A protein surface rich in charged side chains poses a difficult chemical problem: a binder must displace water from groups that are already well solvated, and offer suitable partners in return. The site considered here, on a ketosteroid isomerase-like protein from Jiangella, mixed acidic and basic residues with small nonpolar patches of proline and leucine.

Target sequence: MTENDIVGLARKACSHLEARYQDGQAGITPPRPLDYHPLIDMFAEDGVFKVPCPPGTPVFGGEFRGKDAIKKLFLEDDPDLIEGLVVEKPLEYFCNGDRVVVLTSYAYTIKKTGAIAKGKDIALVLDFADGRISVATEIQDLSEWADAYSQND

Starting minibinder, 76 residues: DLLDALYEKAVRDDGDDEDDYYILLGYAEKVSDEIAAIKRAGNDGSDAAKAELRRLRALRDEVYRHVDRKRAAMQQ

Predicted starting complex, target first:
């Protein structure tokens, strides 16, 4: 596979973010709902999505192994945790071998507290094998999440 | 009300309409917001709240079955 082919796969996997950015730029209100299915389908059956924090910290750290766990994460856990996702920057794709790094920025509301996170630069690191995502790693500053889940109630 | 009516129409239509597909996804989001609202109220351990959460989760599963059906039709 060429680098252009692998970047094409990454763009397909991130089509939900691309659509959300496009709708924001076009002033479309409400924007299209997030459609995670192209991303989920791109994972290998034994693929892994991970947030590089100790498991369960602040709330979604650790690894989600296999397509069933990844599906639950995006279709159930994520919607239970976040609302109002805005993609603030166009997605940038950087390819080296079978790895694509995707850079963008989010704003969203943390459902537990109503706290708003803005300007959240994120890196999504996609490792491909045999035309599928073997590992996806999401990196972002989780300070707002740590604050939201550390409250003494 | 309007979203409920749009959902019911989208479910009835067996075609490959992309607008109906996004109506279904939007309905799944609505159900997820309702689930989160119950949890945020802090009474999700009561029998009434547990029953409503079970109903909403079952509804969301049903919505995603319709999403899957519509997605398959769009890929033909």
């Amino acid at each position: 596979m060429t680098e252009n082919d692998i970047v094409g796969l990454a763009r397909k996997a991130c089509s939900h973010l691309e659509a959300r950015y496009q709708d924001g730029q076009a002033g479309i209100t409400p924007p299209r709902p997030l459609d995670y299915h192209p991303l989920i389908d791109m994972f290998a059956e034994d693929g892994v999505f991970k947030v590089p924090c100790p498991p369960g910290t602040p709330v979604f750290g650790g690894e989600f192994r296999g397509k069933d766990a990844i599906k639950k994460l995006f279709l159930e856990d994520d919607p239970d945790l976040i609302e109002g996702l805005v993609v603030e920057k166009p997605l940038e794709y950087f390819c080296n071998g079978d790895r694509v790094v995707v850079l963008t920025s989010y704003a969203y509301t943390i459902k537990k507290t109503g706290a708003i996170a803005k300007g959240k630069d994120i890196a999504l690191v996609l490792d491909f094998a045999d035309g599928r995502i073997s590992v996806a790693t999401e990196i972002q500053d989780l300070s707002e999440w740590a604050d939201a889940y550390s409250q003494n109630d | 009300d309007l979203l409920d009516a749009l959902y019911e129409k989208a479910v009835r239509d067996d075609g490959d309409d992309e607008d109906d597909y996004y109506i279904l996804l939007g309905y799944a989001e609505k159900v997820s917001d309702e689930i989160a609202a119950i949890k945020r109220a802090g009474n999700d351990g009561s029998d009434a709240a547990k029953a409503e959460l079970r109903r909403l989760r079952a509804l969301r599963d049903e919505v995603y079955r319709h999403v899957d059906r519509k997605r398959a039709a769009m890929q033909q």

The binder met the target through its second and third helices. All structures and effects on binding were computed, not measured. Each variant was compared with the reference, the best design up to that point. Residues belong to the binder unless assigned to the target.

The first variant combined D17→S, L24→F and R40→Y. Neither D17, in a loop, nor L24, in helix 2, had a steady partner, while R40, further along that helix, hydrogen-bonded to the backbone of target K111 and T113. The calculation favored this variant, and it became the reference. Y40 lay against target K111 and K112 and hydrogen-bonded to target Y149 and the backbone of target D80. This blend of packing and polar bonding plausibly helped, although the three replacements were not separated.

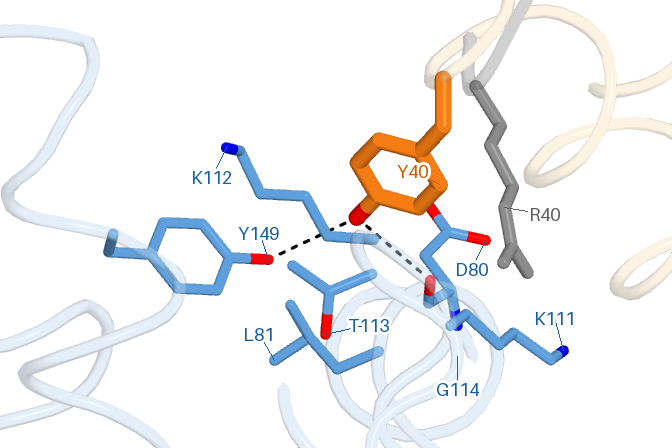
R40→Y near target D80, K111, K112 and Y149, with the old side chain gray, the new one orange and target residues blue. These views use one predicted model apiece and draw its polar contacts as dashes; the discussion ignores those that don't recur across predictions.

Y40→F removed that tyrosine's hydroxyl, and R71→D replaced a helix 3 arginine that rested on target H37 and formed a salt bridge with target D41. The pair scored far below the reference. F40 kept the lysine packing without the hydrogen bonds, and D71 put a negative charge beside target D41. Either change could have outweighed a new hydrogen bond from D68 to target H37.

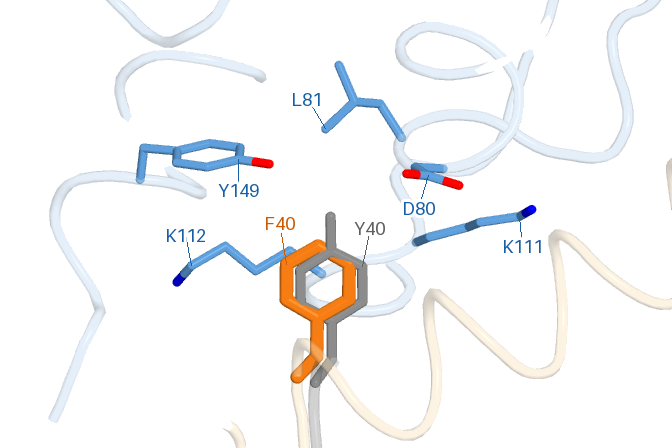
Y40→F beside target D80, K111, K112 and Y149.

L25→R, K39→E and Y40→R all fell in helix 2. L25 had covered target P33 and D35, K39 had paired with target D80, and Y40 had lain on the target lysines. This variant was expected to be a much weaker binder. It could not be placed reliably on the target, so charge on a packing surface and repulsion from target D80 remained only possible causes.

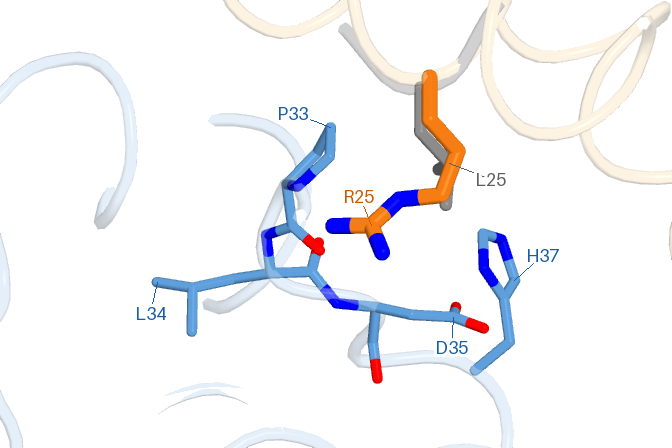
L25→R, superimposed on the reference pose, near target P33, L34, D35 and H37.

Y21→V altered a single helix 2 residue, one that packed against and hydrogen-bonded to target D35. The calculation disfavored it. Valine made no lasting contact, Y64 left target H37, and R71 switched its salt bridge from target D41 to target D35. Tyrosine's reach and hydroxyl probably helped organize this end of the interface.

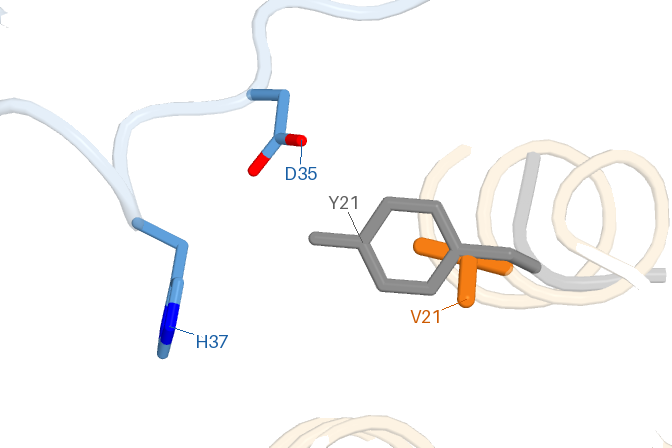
Y21→V with target D35 and H37.

Next came S32→V, at a helix 2 serine touching target P79, together with R71→L, at the arginine spanning target H37 and D41. Predicted binding was much weaker, and no dependable arrangement emerged. Crowding by the branched valine or loss of the salt bridge may have been responsible.

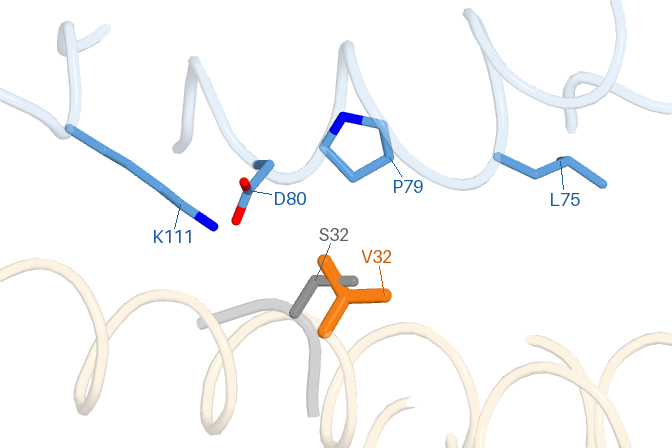
S32→V among target L75, P79, D80 and K111.

Another variant joined L25→A, D61→E and R71→N. L25 had packed on target P33 and D35, D61 in helix 3 had sat near the like charge of target E76, and R71 had engaged target H37 and D41. The combination was strongly disfavored. Its binding geometry was uncertain, but shortening two contacting side chains probably sacrificed both packing and charge pairing.

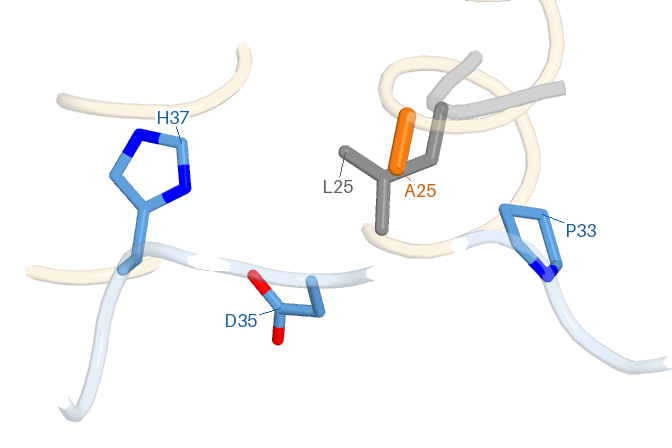
L25→A facing target P33, D35 and H37.

L25→F, made alone, enlarged the side chain over target P33 and D35. It scored far below the reference. The ring kept both contacts and also reached target H37, but E29 lost its salt bridge to target R20 and its hydrogen bond to the backbone of target L34. The extra bulk apparently gained local packing at the expense of polar bonds one helical turn away.

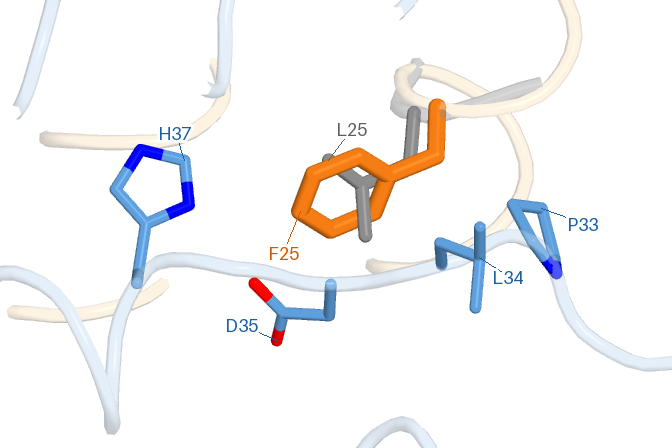
L25→F alongside target P33, L34, D35 and H37.

D33→P, R57→G and D61→E were introduced together. D33, in helix 2, had paired with target K111 near the like charge of target E83; in helix 3, R57 had grazed target D80 and D61 had neighbored target E76. A much weaker binder was expected. P33 only brushed target K111, G57 had no steady partner, and E61 still faced an acid. Proline and glycine both tend to destabilize helices, which may have compounded the lost salt bridge.

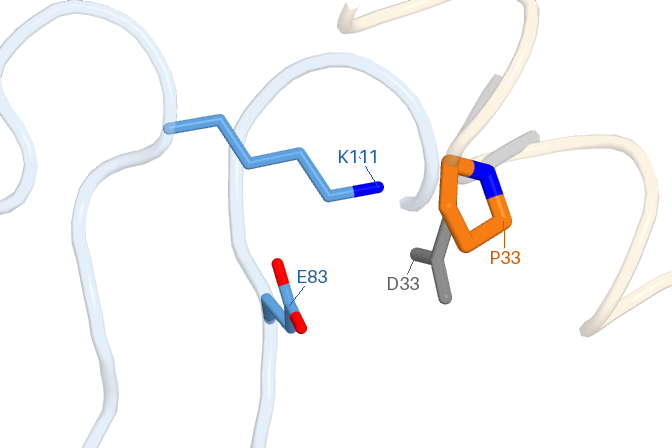
D33→P near target E83 and K111.

In helix 3, D68→N accompanied R71→S. D68 had made only glancing contact with target H37 and K71, whereas R71 had held target H37 and D41. The calculation strongly disfavored the pair. N68 hydrogen-bonded to target H37 and V67 packed against it, but S71 scarcely reached the arginine's partners. The new contacts seemingly could not make up for those lost.

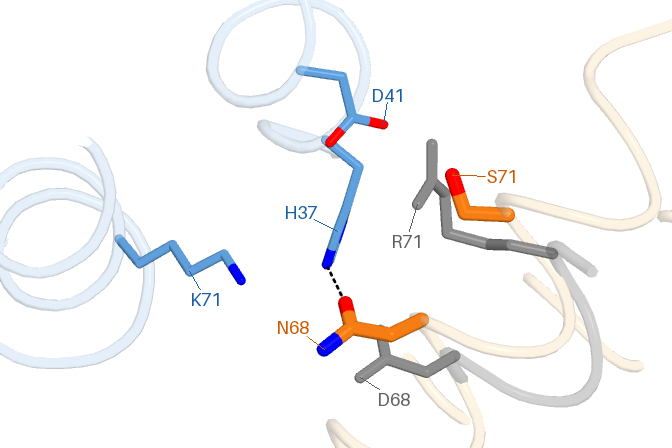
R71→S and D68→N with target H37, D41 and K71.

S32→T, K39→E and R60→Y involved both contacting helices. S32 had touched target P79, K39 and R60 had each formed a salt bridge with target D80, and R60 had also leaned on target E76. This variant fell far below the reference and had no trustworthy pose. Removing two positive charges and adding a negative one likely suited this acidic patch poorly.

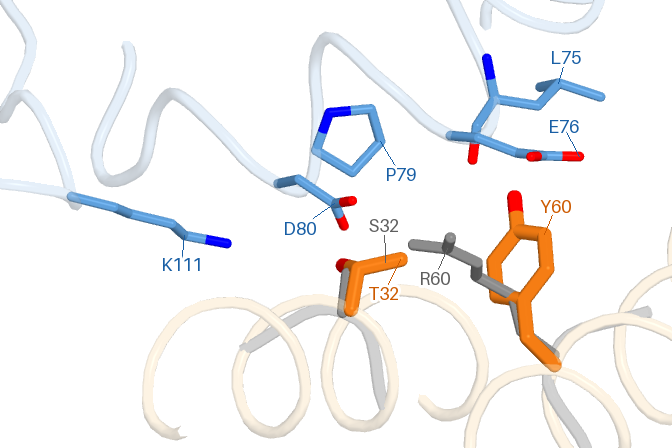
R60→Y and S32→T, superimposed on the reference pose, near target E76, P79 and D80.

K70→I changed a helix 3 residue with no steady target contact. The variant was expected to be a stronger binder and became the reference. I70 also stayed clear of the target, although V67 now packed on target H37. The contacts did not fully explain the gain, which may have arisen from packing within the binder.

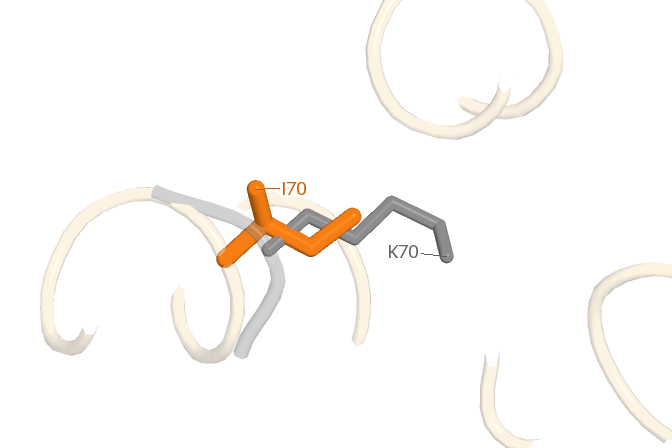
K70→I, with no target residue close enough to be drawn.

E29→S, Y40→R and R71→F followed. E29 had engaged target R20, P33 and L34; Y40, target D80, K111 and K112; and R71, target H37 and D41. The set was heavily disfavored. S29 lost its partners, R40 bonded to the backbone of target T113, and F71 packed on target H37, P38 and D41 without a salt bridge. D68 gained a hydrogen bond to target H37, but Y22 left target R32 and P33, and S32 left target P79, suggesting that the binder had shifted without its polar anchors.

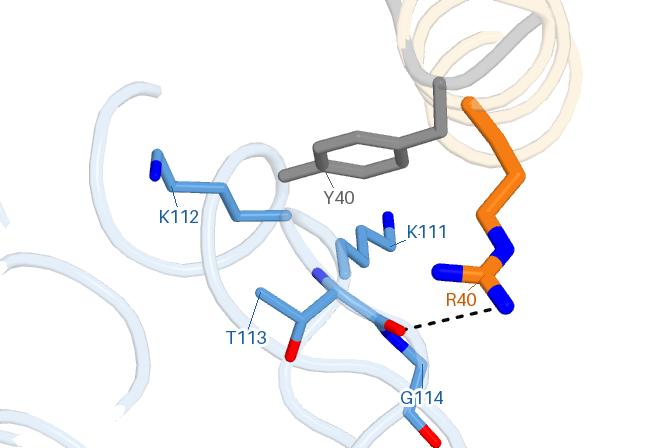
Y40→R near target K111, K112 and T113, with the reference binder superimposed on the variant's pose.

V67→A and R71→V shortened two side chains that touched target H37, the arginine also pairing with target D41. The variant scored below the reference. V71 retained the histidine contact, but A67 and Y64 did not, and the salt bridge was gone. Both thinner packing and the missing charge probably contributed.

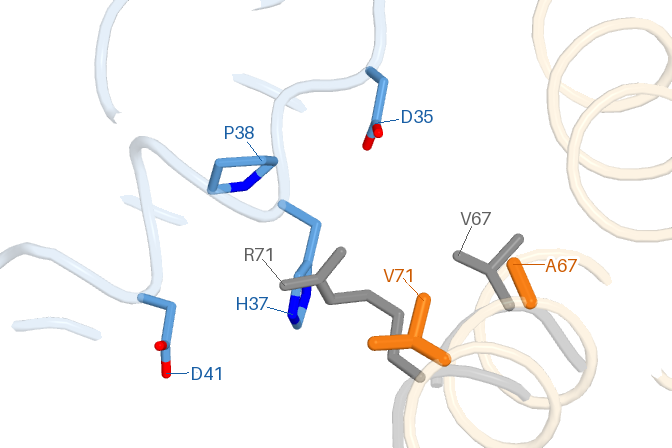
R71→V and V67→A around target H37, P38 and D41.

A further variant carried E29→R, A36→P and Y64→H. E29 had paired with target R20, A36 in helix 2 had touched target K111, and Y64 in helix 3 had rested on target H37 and L75. Binding was predicted to be much weaker. R29 now lay on target P79, near the like charge of target K111; P36 touched target D80 and K111; and H64 kept only target L75. Y22 and K39 lost interactions while S32 and R57 gained others. Charge reversal and a proline within the helix may have forced this rearrangement.

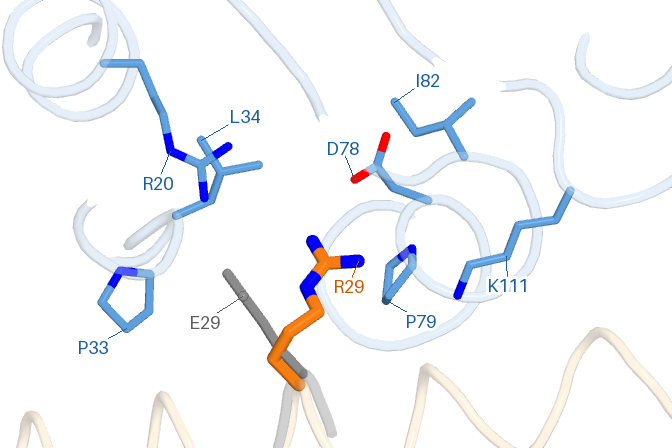
E29→R among target R20, P33, P79 and K111.

A28→V and K39→L made helix 2 more hydrophobic. A28 had no steady partner, and K39 had formed a salt bridge with target D80. The pair scored above the reference and was carried forward. V28 remained out of contact, L39 packed against target D80, Y64 gained a hydrogen bond to the backbone of target L75, and V67 left target H37. The lysine's charge was perhaps dispensable because R60 still paired with target D80, but neither replacement could be credited alone.

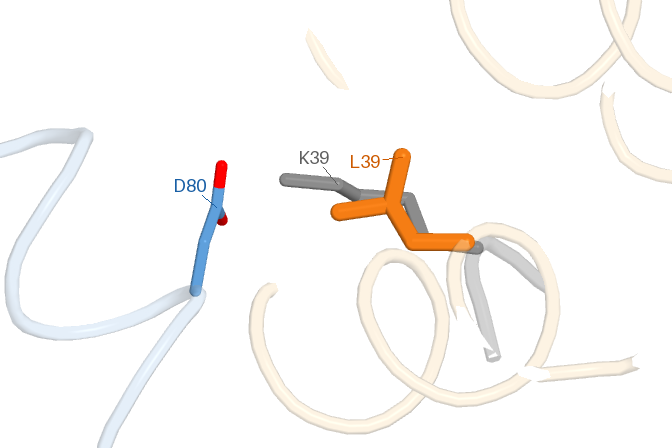
K39→L beside target D80.

Y22→P, D33→F and R71→L were then combined. Y22, in helix 2, had packed on target R32 and P33, while D33 and R71 had formed salt bridges with target K111 and D41, respectively. The calculation strongly disfavored the variant and left its placement unresolved. A helix-distorting proline and the removal of both charge pairs were plausible causes.

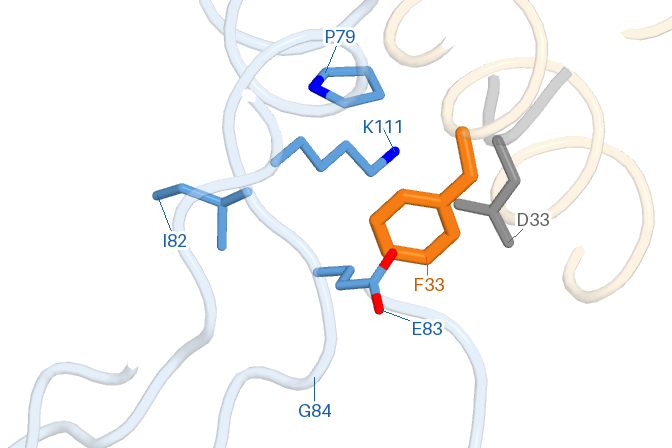
D33→F, superimposed on the reference pose, near target P79, E83 and K111.

The best design overall carried D17→S, L24→F, A28→V, K39→L, R40→Y and K70→I. Its interface was modelled with confidence, and it was expected to be a much stronger binder than the starting design.

Final sequence: DLLDALYEKAVRDDGDSEDDYYIFLGYVEKVSDEIAAILYAGNDGSDAAKAELRRLRALRDEVYRHVDRIRAAMQQ

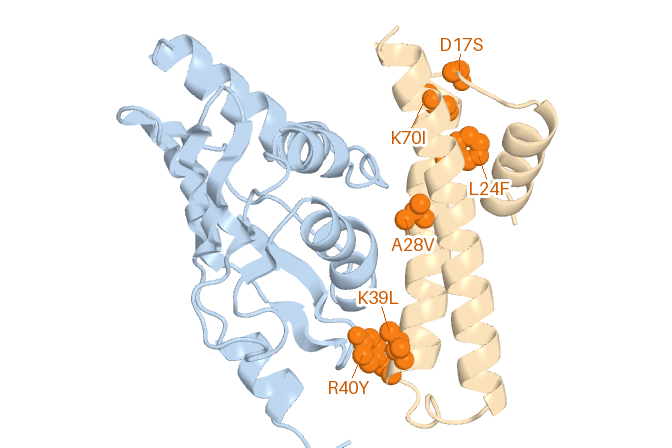
The final complex, with the target pale blue, the binder pale orange and side chains that differ from the start as orange spheres.

For this target, the predictions favored a helix 2 that combined fitted packing with well-placed polar groups. Single replacements gave the clearest evidence: tyrosine was preferred to valine at position 21, against target D35, and leucine to the larger phenylalanine at 25, over target P33. The favored design also set an aromatic ring at 22 on target R32 and P33, acids at 29 and 33 opposite target R20 and K111, and small residues at 32 and 36. Leucine served at 39, and tyrosine at 40 packed on target K111 and K112 while bonding to the backbone of target D80.

On helix 3, the favored design offered arginines at 57 and 60 to target D80, tyrosine at 64 to target H37 and L75, and arginine at 71 to target H37 and D41. Every variant lacking R71 was disfavored, although each carried other replacements too. With the same caveat, the predictions argued against prolines in the contacting helix 2, new acids facing target D41 or D80, and giving up E29 or Y40.